The target was adenosylhomocysteine nucleosidase from an unclassified Vibrio.

Target sequence: MTKSGVGKVNAAMTTTLLIESFGVDQLIFTGIAGASDPKLDPLDVVVSTRLVQHDVDLTAFNMPKGLLPDYEEHYFYADKTLQKYAFDAAVDTLGKESVYRGIIASGDQFIASKVKVTGIYQEYNAMAVEMEGAALGQVADAFNVPYVVIRTISDKADGSADVVYADLKKATADNSANITLNMLKRM

Starting minibinder sequence: MRYALWLVYGGYIKSVGVDEEARENARRIASIVESKEAFIELVRKLLEEMKENGGQDVVVEINYGDPEDEEENEEVAREVEELIREFLQ

Predicted structure:
Amino acid sequence: MTKSGVGKVNAAMTTTLLIESFGVDQLIFTGIAGASDPKLDPLDVVVSTRLVQHDVDLTAFNMPKGLLPDYEEHYFYADKTLQKYAFDAAVDTLGKESVYRGIIASGDQFIASKVKVTGIYQEYNAMAVEMEGAALGQVADAFNVPYVVIRTISDKADGSADVVYADLKKATADNSANITLNMLKRM
Amino acid sequence: MRYALWLVYGGYIKSVGVDEEARENARRIASIVESKEAFIELVRKLLEEMKENGGQDVVVEINYGDPEDEEENEEVAREVEELIREFLQ
């Protein structure tokens, strides 16, 4: 695998190291994601309000999809103050019509199927799908560390990712860097 | 606003500390950046901002690279080292 750090386990390990070894007290995660809400288009930005793990399935024990034992609900919540900073920074960078606040769904599957992404949208009302955010959220929640996940839409999660993202790579990078810098300046 | 900042790319963390005293007294923020291109642009913009604003009170620890991807790590390290060298002159 040429891109290490992908997936829930890698995100959890990195987050734990930042908290325990480096003593960080706030986390900002930026990256790309597929759109699961059909109204979103490439280059739109989702600021996380809540995150869910769409690949957690304990329904054999009559538990709701996404719910882990010892949790009251399947969401991990982004910090409201960081959400505001991120949203305002993203709006400054892209304009309000390109910025959303909502649910991000994470799982150890690269979603490239209209059937699968539609199912995730219907189940979780997620705006974006990716592979790291909710794992970071779970760890940060366990350590009581505020965080926010910010995802730039790179594809529609329907099998067109490599073509669409190749054309948008520079723009997503510039936008992500500007949003992060603007966020840090507001903090 | 004063903070110590960790810029993180990849699954592993390597640090470059600047000022131990400032680090102890600052808020400790990690910005985890998934894209190599976004990471390099963020480093560039942050260093430029710090130069313009006299960033003596800001501690930046820049971590990059997945040790399992040596070629990409070397490219990122080279670009970041160049940016840091320009900042320090």
């Amino acid at each position: 695998m040429t891109k290490s750090g992908v997936g829930k386990v890698n995100a959890a390990m990195t987050t734990t190291l930042l908290i325990e070894s480096f003593g960080v007290d706030q986390l900002i995660f930026t990256g790309i994601a597929g759109a699961s809400d059909p109204k979103l288009d490439p280059l739109d930005v989702v600021v996380s309000t809540r995150l869910v793990q769409h690949d957690v399935d304990l329904t054999a024990f009559n538990m709701p999809k996404g719910l882990l034992p010892d949790y009251e609900e399947h969401y991990f919540y982004a910090d409201k103050t960081l959400q505001k900073y991120a949203f305002d920074a993203a709006v400054d960078t892209l304009g309000k019509e390109s910025v959303y606040r909502g649910i991000i769904a994470s799982g150890d599957q690269f979603i490239a199927s209209k059937v699968k992404v539609t199912g995730i949208y219907q189940e979780y009302n997620a705006m974006a799908v990716e592979m790291e955010g909710a794992a970071l959220g779970q760890v940060a929640d366990a350590f009581n560390v505020p965080y926010v996940v910010i995802r730039t839409i790179s594809d529609k999660a329907d099998g067109s990712a490599d073509v669409v993202y190749a054309d948008l790579k520079k723009a997503t990078a510039d936008n992500s860097a500007n949003i992060t810098l603007n966020m840090l300046k507001r903090m | 606003m004063r903070y110590a900042l960790w810029l993180v790319y990849g699954g592993y963390i390597k640090s470059v500390g600047v000022d131990e005293e400032a680090r102890e007294n600052a808020r400790r923020i990690a910005s985890i950046v998934e894209s190599k291109e976004a990471f390099i642009e963020l480093v560039r913009k942050l260093l430029e901002e710090m130069k313009e604003n006299g960033g003596q009170d800001v501690v930046v620890e820049i971590n990059y690279g997945d040790p399992e991807d040596e070629e990409e790590n070397e490219e990122v390290a080279r670009e970041v080292e160049e940016l840091i060298r320009e900042f320090l002159q």

All structures and changes in binding described here were computed, and none was measured.

With R28→M, the binder was predicted to grip the target less well. In the binder's second strand, R28 had lain against target G23 and V24, with its side chain hydrogen bonded to the backbone of F22. Methionine kept the packing and the main-chain pairing with target D25 and Q26, but it lost the bond to F22 and a further bond from the binder backbone to D25. Binder I29 also came away from target M187. The likely weakness was that methionine's side chain had no hydrogen-bond donor to offer the exposed backbone at the end of the target helix. The mutation was dropped.

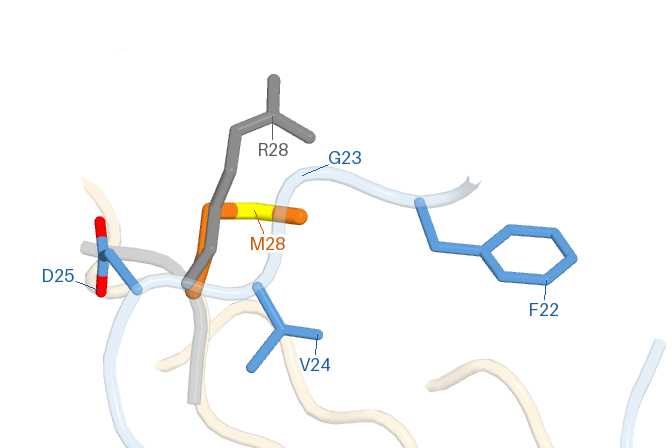
R28→M beside target F22, G23, V24 and D25, with the old side chain in gray, the new one in orange and the target's residues in blue. Dashes in these pictures mark polar contacts in a single prediction; the text follows the consensus of the predictions, so the two can differ.

S31→V was flagged as a predicted gain in affinity. Farther along the same strand, serine had only grazed target I28 and T180. Valine packed against I28 and L184, and binder V33 gained contact with target T30, although binder K45 lost its contact with L181. A branched, nonpolar side chain probably filled the space between the target's strand and helix better than a small hydroxyl group did, and valine is also well suited to β-strands. This variant became the parent sequence.

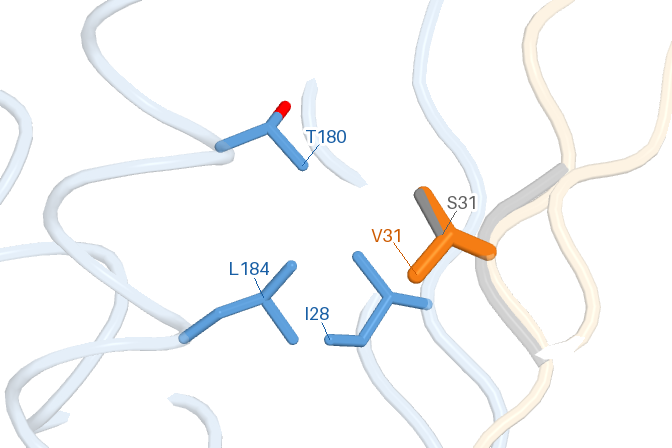
S31→V with target I28, T180 and L184.

As a variant of the new parent sequence, V31→K was predicted to be a far weaker binder. Valine had rested on target I28 and L184, whereas the lysine variant gave no reliable model of the complex, so its contacts could not be read. A long, charged side chain would plausibly be hard to bury among those hydrocarbon groups. V31 was kept.

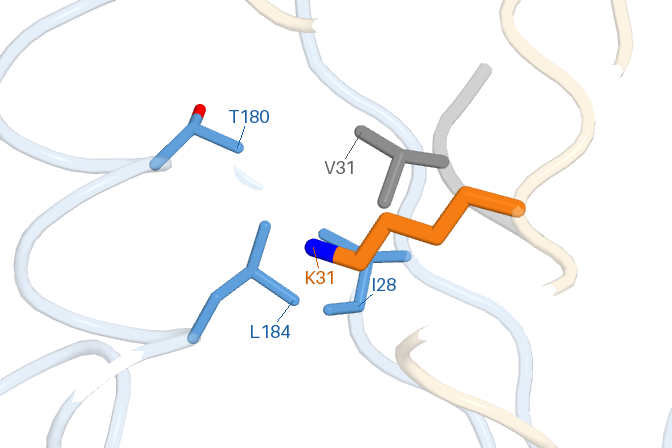
V31→K laid onto the parent sequence's pose, with target I28, T180 and L184.

V31→A likely disfavored complex formation, according to the prediction. Alanine gave up valine's packing on target I28 and L184 and, much like the original serine, made only a glancing contact with I28 and T180. The neighboring changes reversed too: binder V33 left target T30, and binder K45 returned to L181. This suggested that being nonpolar was not enough at position 31, and that the side chain also needed the bulk to reach across the gap. The parent sequence was unchanged.

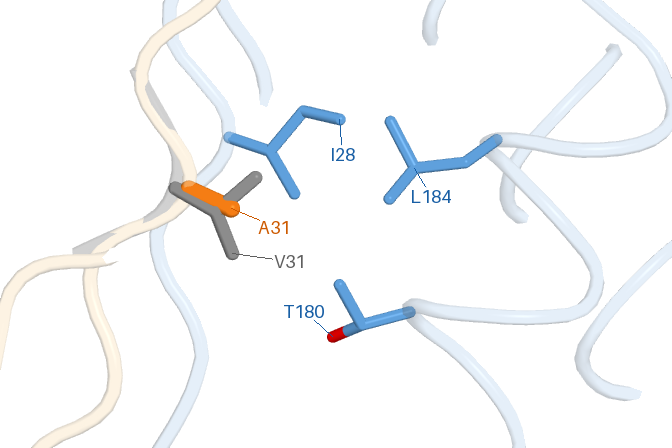
V31→A with target I28, T180 and L184.

When A38→Y was made in the binder's second helix, predicted binding went down. Alanine had simply sat against target A173. Tyrosine touched T30, A173, S176 and A177, and formed hydrogen bonds to T30, T180 and the backbone of S176. The added contacts did not account for the loss. One possibility was that the large ring crowded a place where the binder and target helices otherwise approached closely through small side chains. Alanine was retained.

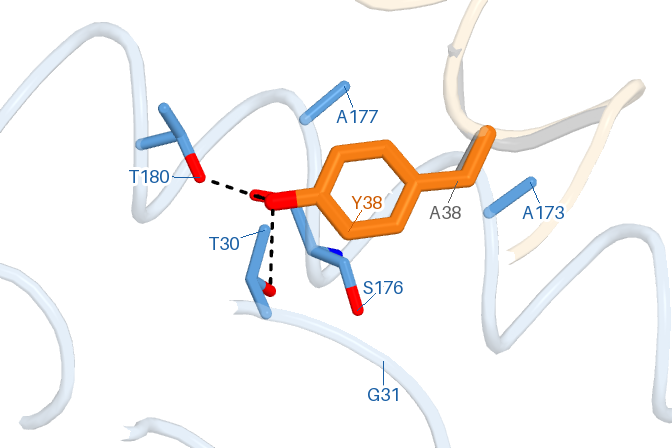
A38→Y with target T30, A173, S176, A177 and T180.

Introduced farther along that helix, E49→Y was a neutral change for predicted binding. Glutamate had packed against target K185 and formed a salt bridge with it. Tyrosine gave up the charge pairing but lay against both K185 and L181. The extra nonpolar contact may have roughly repaid the lost salt bridge, or neither may have mattered much. The mutation was not carried forward.

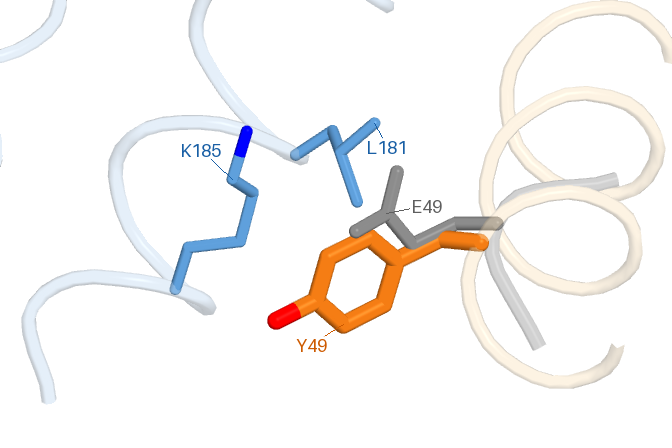
E49→Y with target L181 and K185.

With K45→E, the binder's modelled grip on the target weakened. From the second helix, lysine had reached across target A177 and N178 and hydrogen bonded to N178. Glutamate lost these interactions and touched L181 instead, while binder E37 lost contact with target K169. Beyond the missing hydrogen bond, the charge reversal may have been unfavorable on a helix face that already placed binder E41 near the acidic target residue D174. K45 stayed.

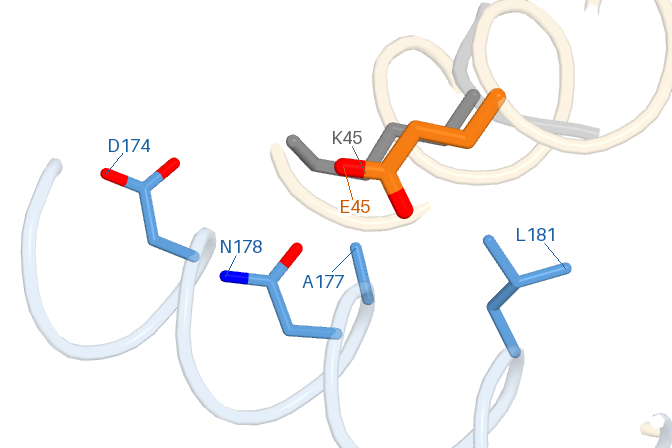
K45→E with target D174, A177, N178 and L181.

V31→P was flagged as a large predicted loss of affinity. No dependable pose emerged to compare with valine's packing on target I28 and L184. Position 31 lay between binder A30 and I32, whose backbones paired with the target strand from Q26 to T30. Proline lacks an amide hydrogen and restricts the backbone's shape, so it probably distorted the strand on which that pairing depended. The variant was set aside.

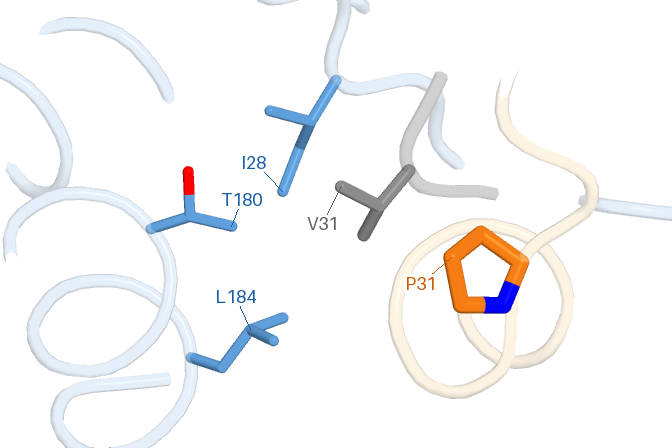
V31→P laid onto the parent sequence's pose, with target I28, T180 and L184.

The I29→L variant was predicted to bind about as well as the parent sequence. In the binder's second strand, isoleucine had packed against target Q26, I28 and M187, and leucine kept these while adding L27. Elsewhere, binder R27 gained a salt bridge with target D25, binder Y3 lost a hydrogen bond to the backbone of M187, and binder V31 slipped off L184. Either of these similarly sized hydrophobic residues seemed adequate here, and I29 was left in place.

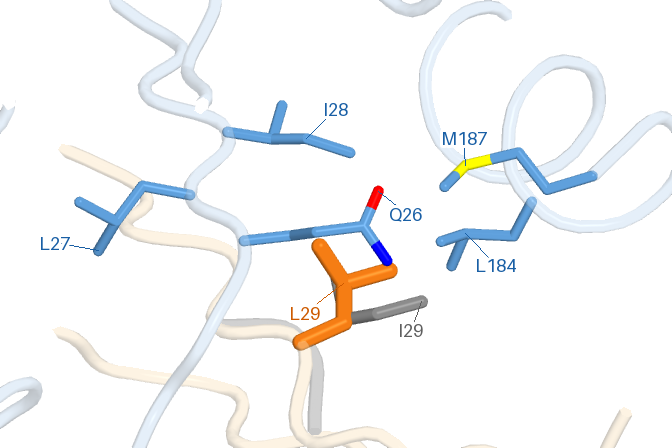
I29→L with target Q26, L27, I28, L184 and M187.

E41→R likely left complex formation unaffected, going by the prediction. In the second helix, glutamate had rested on target A177 with its negative charge close to that of D174. Arginine packed on A173 and D174 and replaced the like-charge pairing with a salt bridge. That apparently helpful exchange brought no clear benefit, perhaps because water screens charges at the edge of an interface. The parent sequence kept E41.

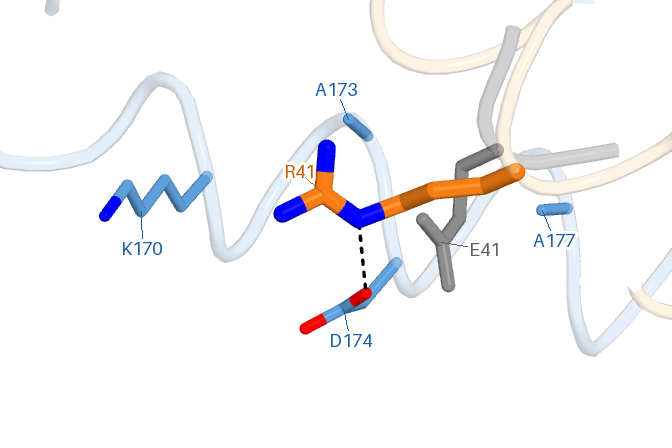
E41→R with target K170, A173, D174 and A177.

When D66→S was made, predicted binding stayed put. In the parent sequence, this binder loop residue only brushed target S4, and serine made similarly faint contact with T2 and S4. Binder I29 also lost its packing on target I28. With so little contact before or after, position 66 probably contributed little to the interface. The mutation was not kept.

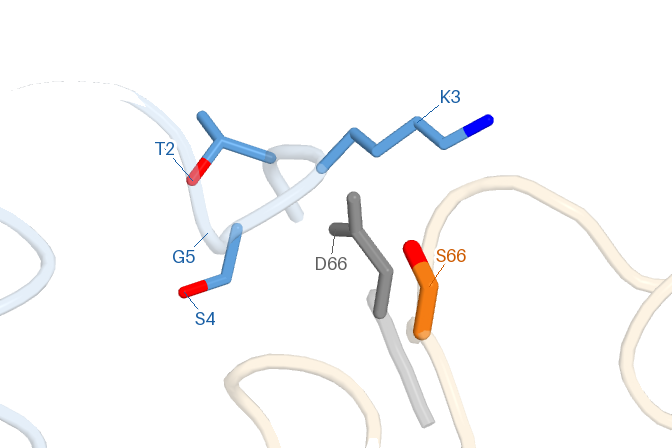
D66→S with target T2, K3, S4 and G5.

Introduced into the binder's first strand, W6→Y was an improvement for predicted binding. Tryptophan had packed against target F22 and V24, and tyrosine did the same. The other changes were all losses: binder Y3 no longer hydrogen bonded to the backbone of target M187, binder R28 left V24, and binder I29 left I28. The contacts therefore did not explain the gain, though the smaller aromatic ring may have fitted this hydrophobic patch more comfortably. The variant, carrying both V31 and Y6, became the parent sequence.

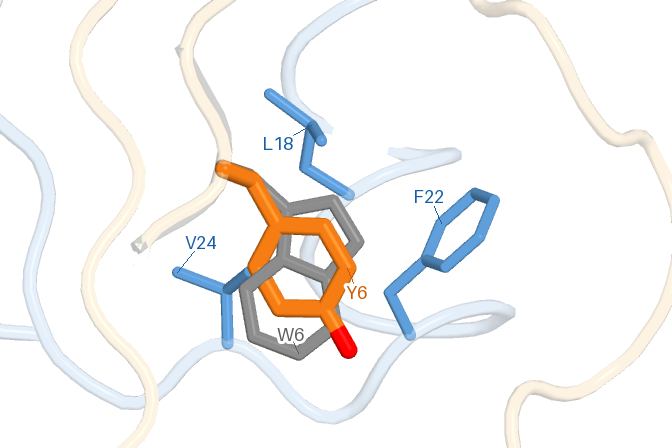
W6→Y with target L18, F22 and V24.

With Y12→H, the binder was predicted to hold the target about as firmly as before. From a binder loop, tyrosine had lain against K3 and S4 near the start of the target chain. Histidine kept the contact with K3 and hydrogen bonded to its backbone but no longer packed on S4, and binder Y3 regained its bond to the backbone of target M187. Trading some packing for polar contact appeared to make little difference here, and Y12 was retained.

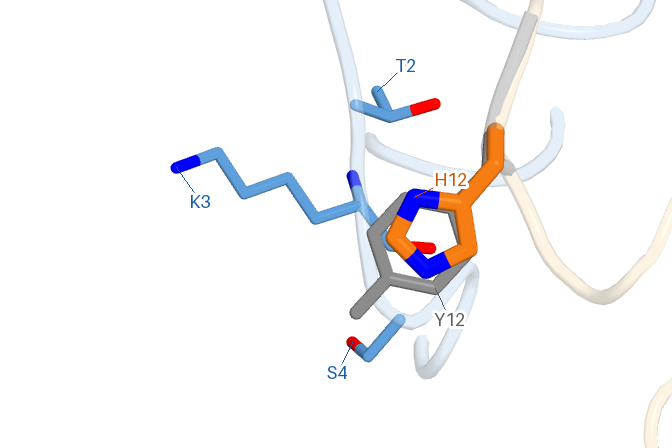
Y12→H with target T2, K3 and S4.

E37→W was flagged as a probable no-op for predicted affinity. In the binder's second helix, both glutamate and tryptophan packed against target K169, so the much larger ring found no new partner. Binder K45 gained a salt bridge with target D174, and binder Y3 a hydrogen bond to the backbone of M187, without any clear benefit. Tolerance of such different side chains suggested a position with room to spare. The mutation was not adopted.

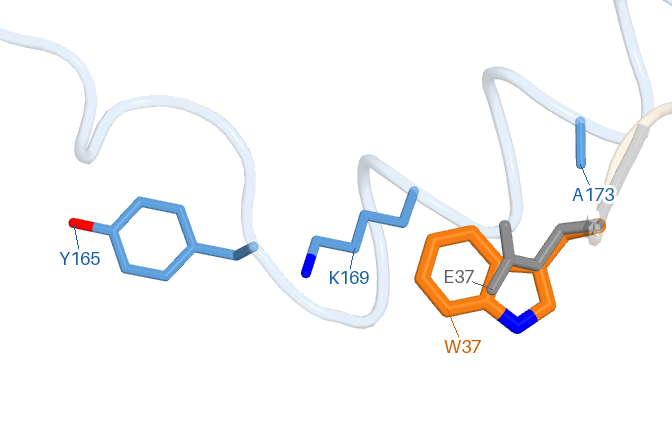
E37→W with target Y165, K169 and A173.

As a variant of the parent sequence, E34→D was predicted to be a weaker binder. In the loop after the binder's second strand, glutamate had paired its backbone with target T30 and packed on F29 and E132, despite sharing E132's charge. Aspartate kept the T30 and F29 interactions, exchanged E132 for G31, and added a salt bridge with target R151 and a hydrogen bond to the backbone of the target's I32. Binder V31 gained contact with target T180, and binder E37 a salt bridge with K169. Binder I29 moved from target M187 to I28, and binder Y12 left target K3. These changes offered no clear reason for the loss, although drawing the shorter side chain toward its partners may have shifted the binder unfavorably. E34 was kept.

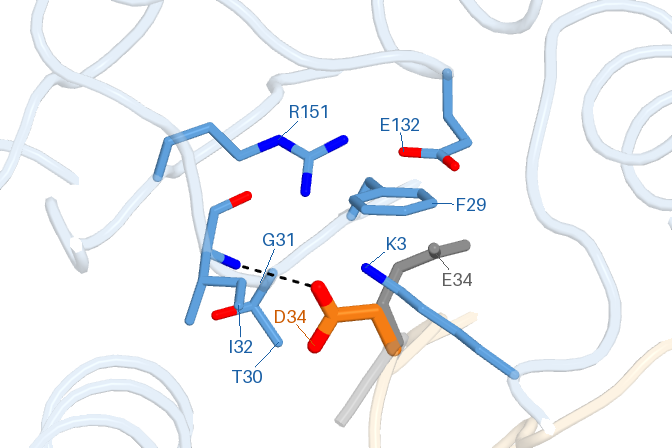
E34→D with target F29, T30, G31, I32, E132 and R151.

The best design overall carried S31→V and W6→Y. It was predicted to bind far better than the starting design, and its interface was modelled with confidence.

Final sequence: MRYALYLVYGGYIKSVGVDEEARENARRIAVIVESKEAFIELVRKLLEEMKENGGQDVVVEINYGDPEDEEENEEVAREVEELIREFLQ

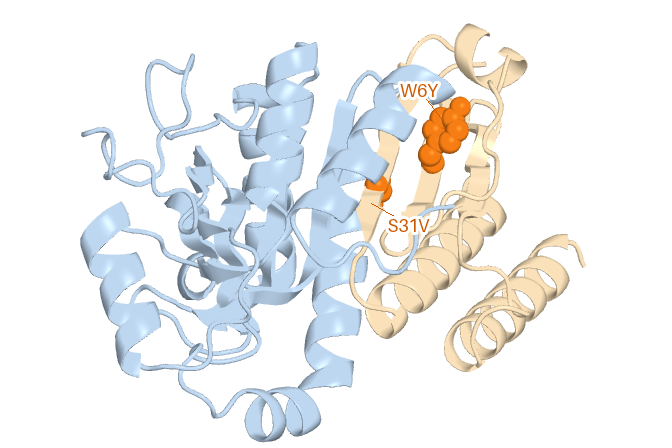
The whole final complex, with the target in pale blue, the binder in pale orange and the side chains that differ from the start as orange spheres.

For this target, the predictions favored a binder whose strand paired with the target backbone from D25 to T30, using binder positions 28, 30, 32 and 34, with hydrophobic packing on either side. Position 31 was the most sensitive of those tested and did best with a compact, branched, nonpolar side chain, valine, against target I28 and L184. On the other side, tyrosine was preferred to tryptophan at binder position 6, against target F22 and V24. Binder V8, I13, A30 and I32 covered target L18, and binder L42 packed on target A177, T180 and L181, though none of these binder residues was varied.

The predictions also favored long, basic hydrogen-bond donors at binder positions 28 and 45, facing the target backbone at F22 and G23 and target N178 respectively, along with a small alanine at 38 against target A173 and glutamate at 34. Binder positions 12, 29, 37, 41, 49 and 66 each tolerated the substitution tried. The choices to avoid were lysine or proline at 31 above all, followed by an undersized residue there, methionine at 28, aspartate at 34, a bulky ring at 38 and an acidic residue at 45. Extra hydrogen bonds or salt bridges were not in themselves a reliable sign of better predicted binding.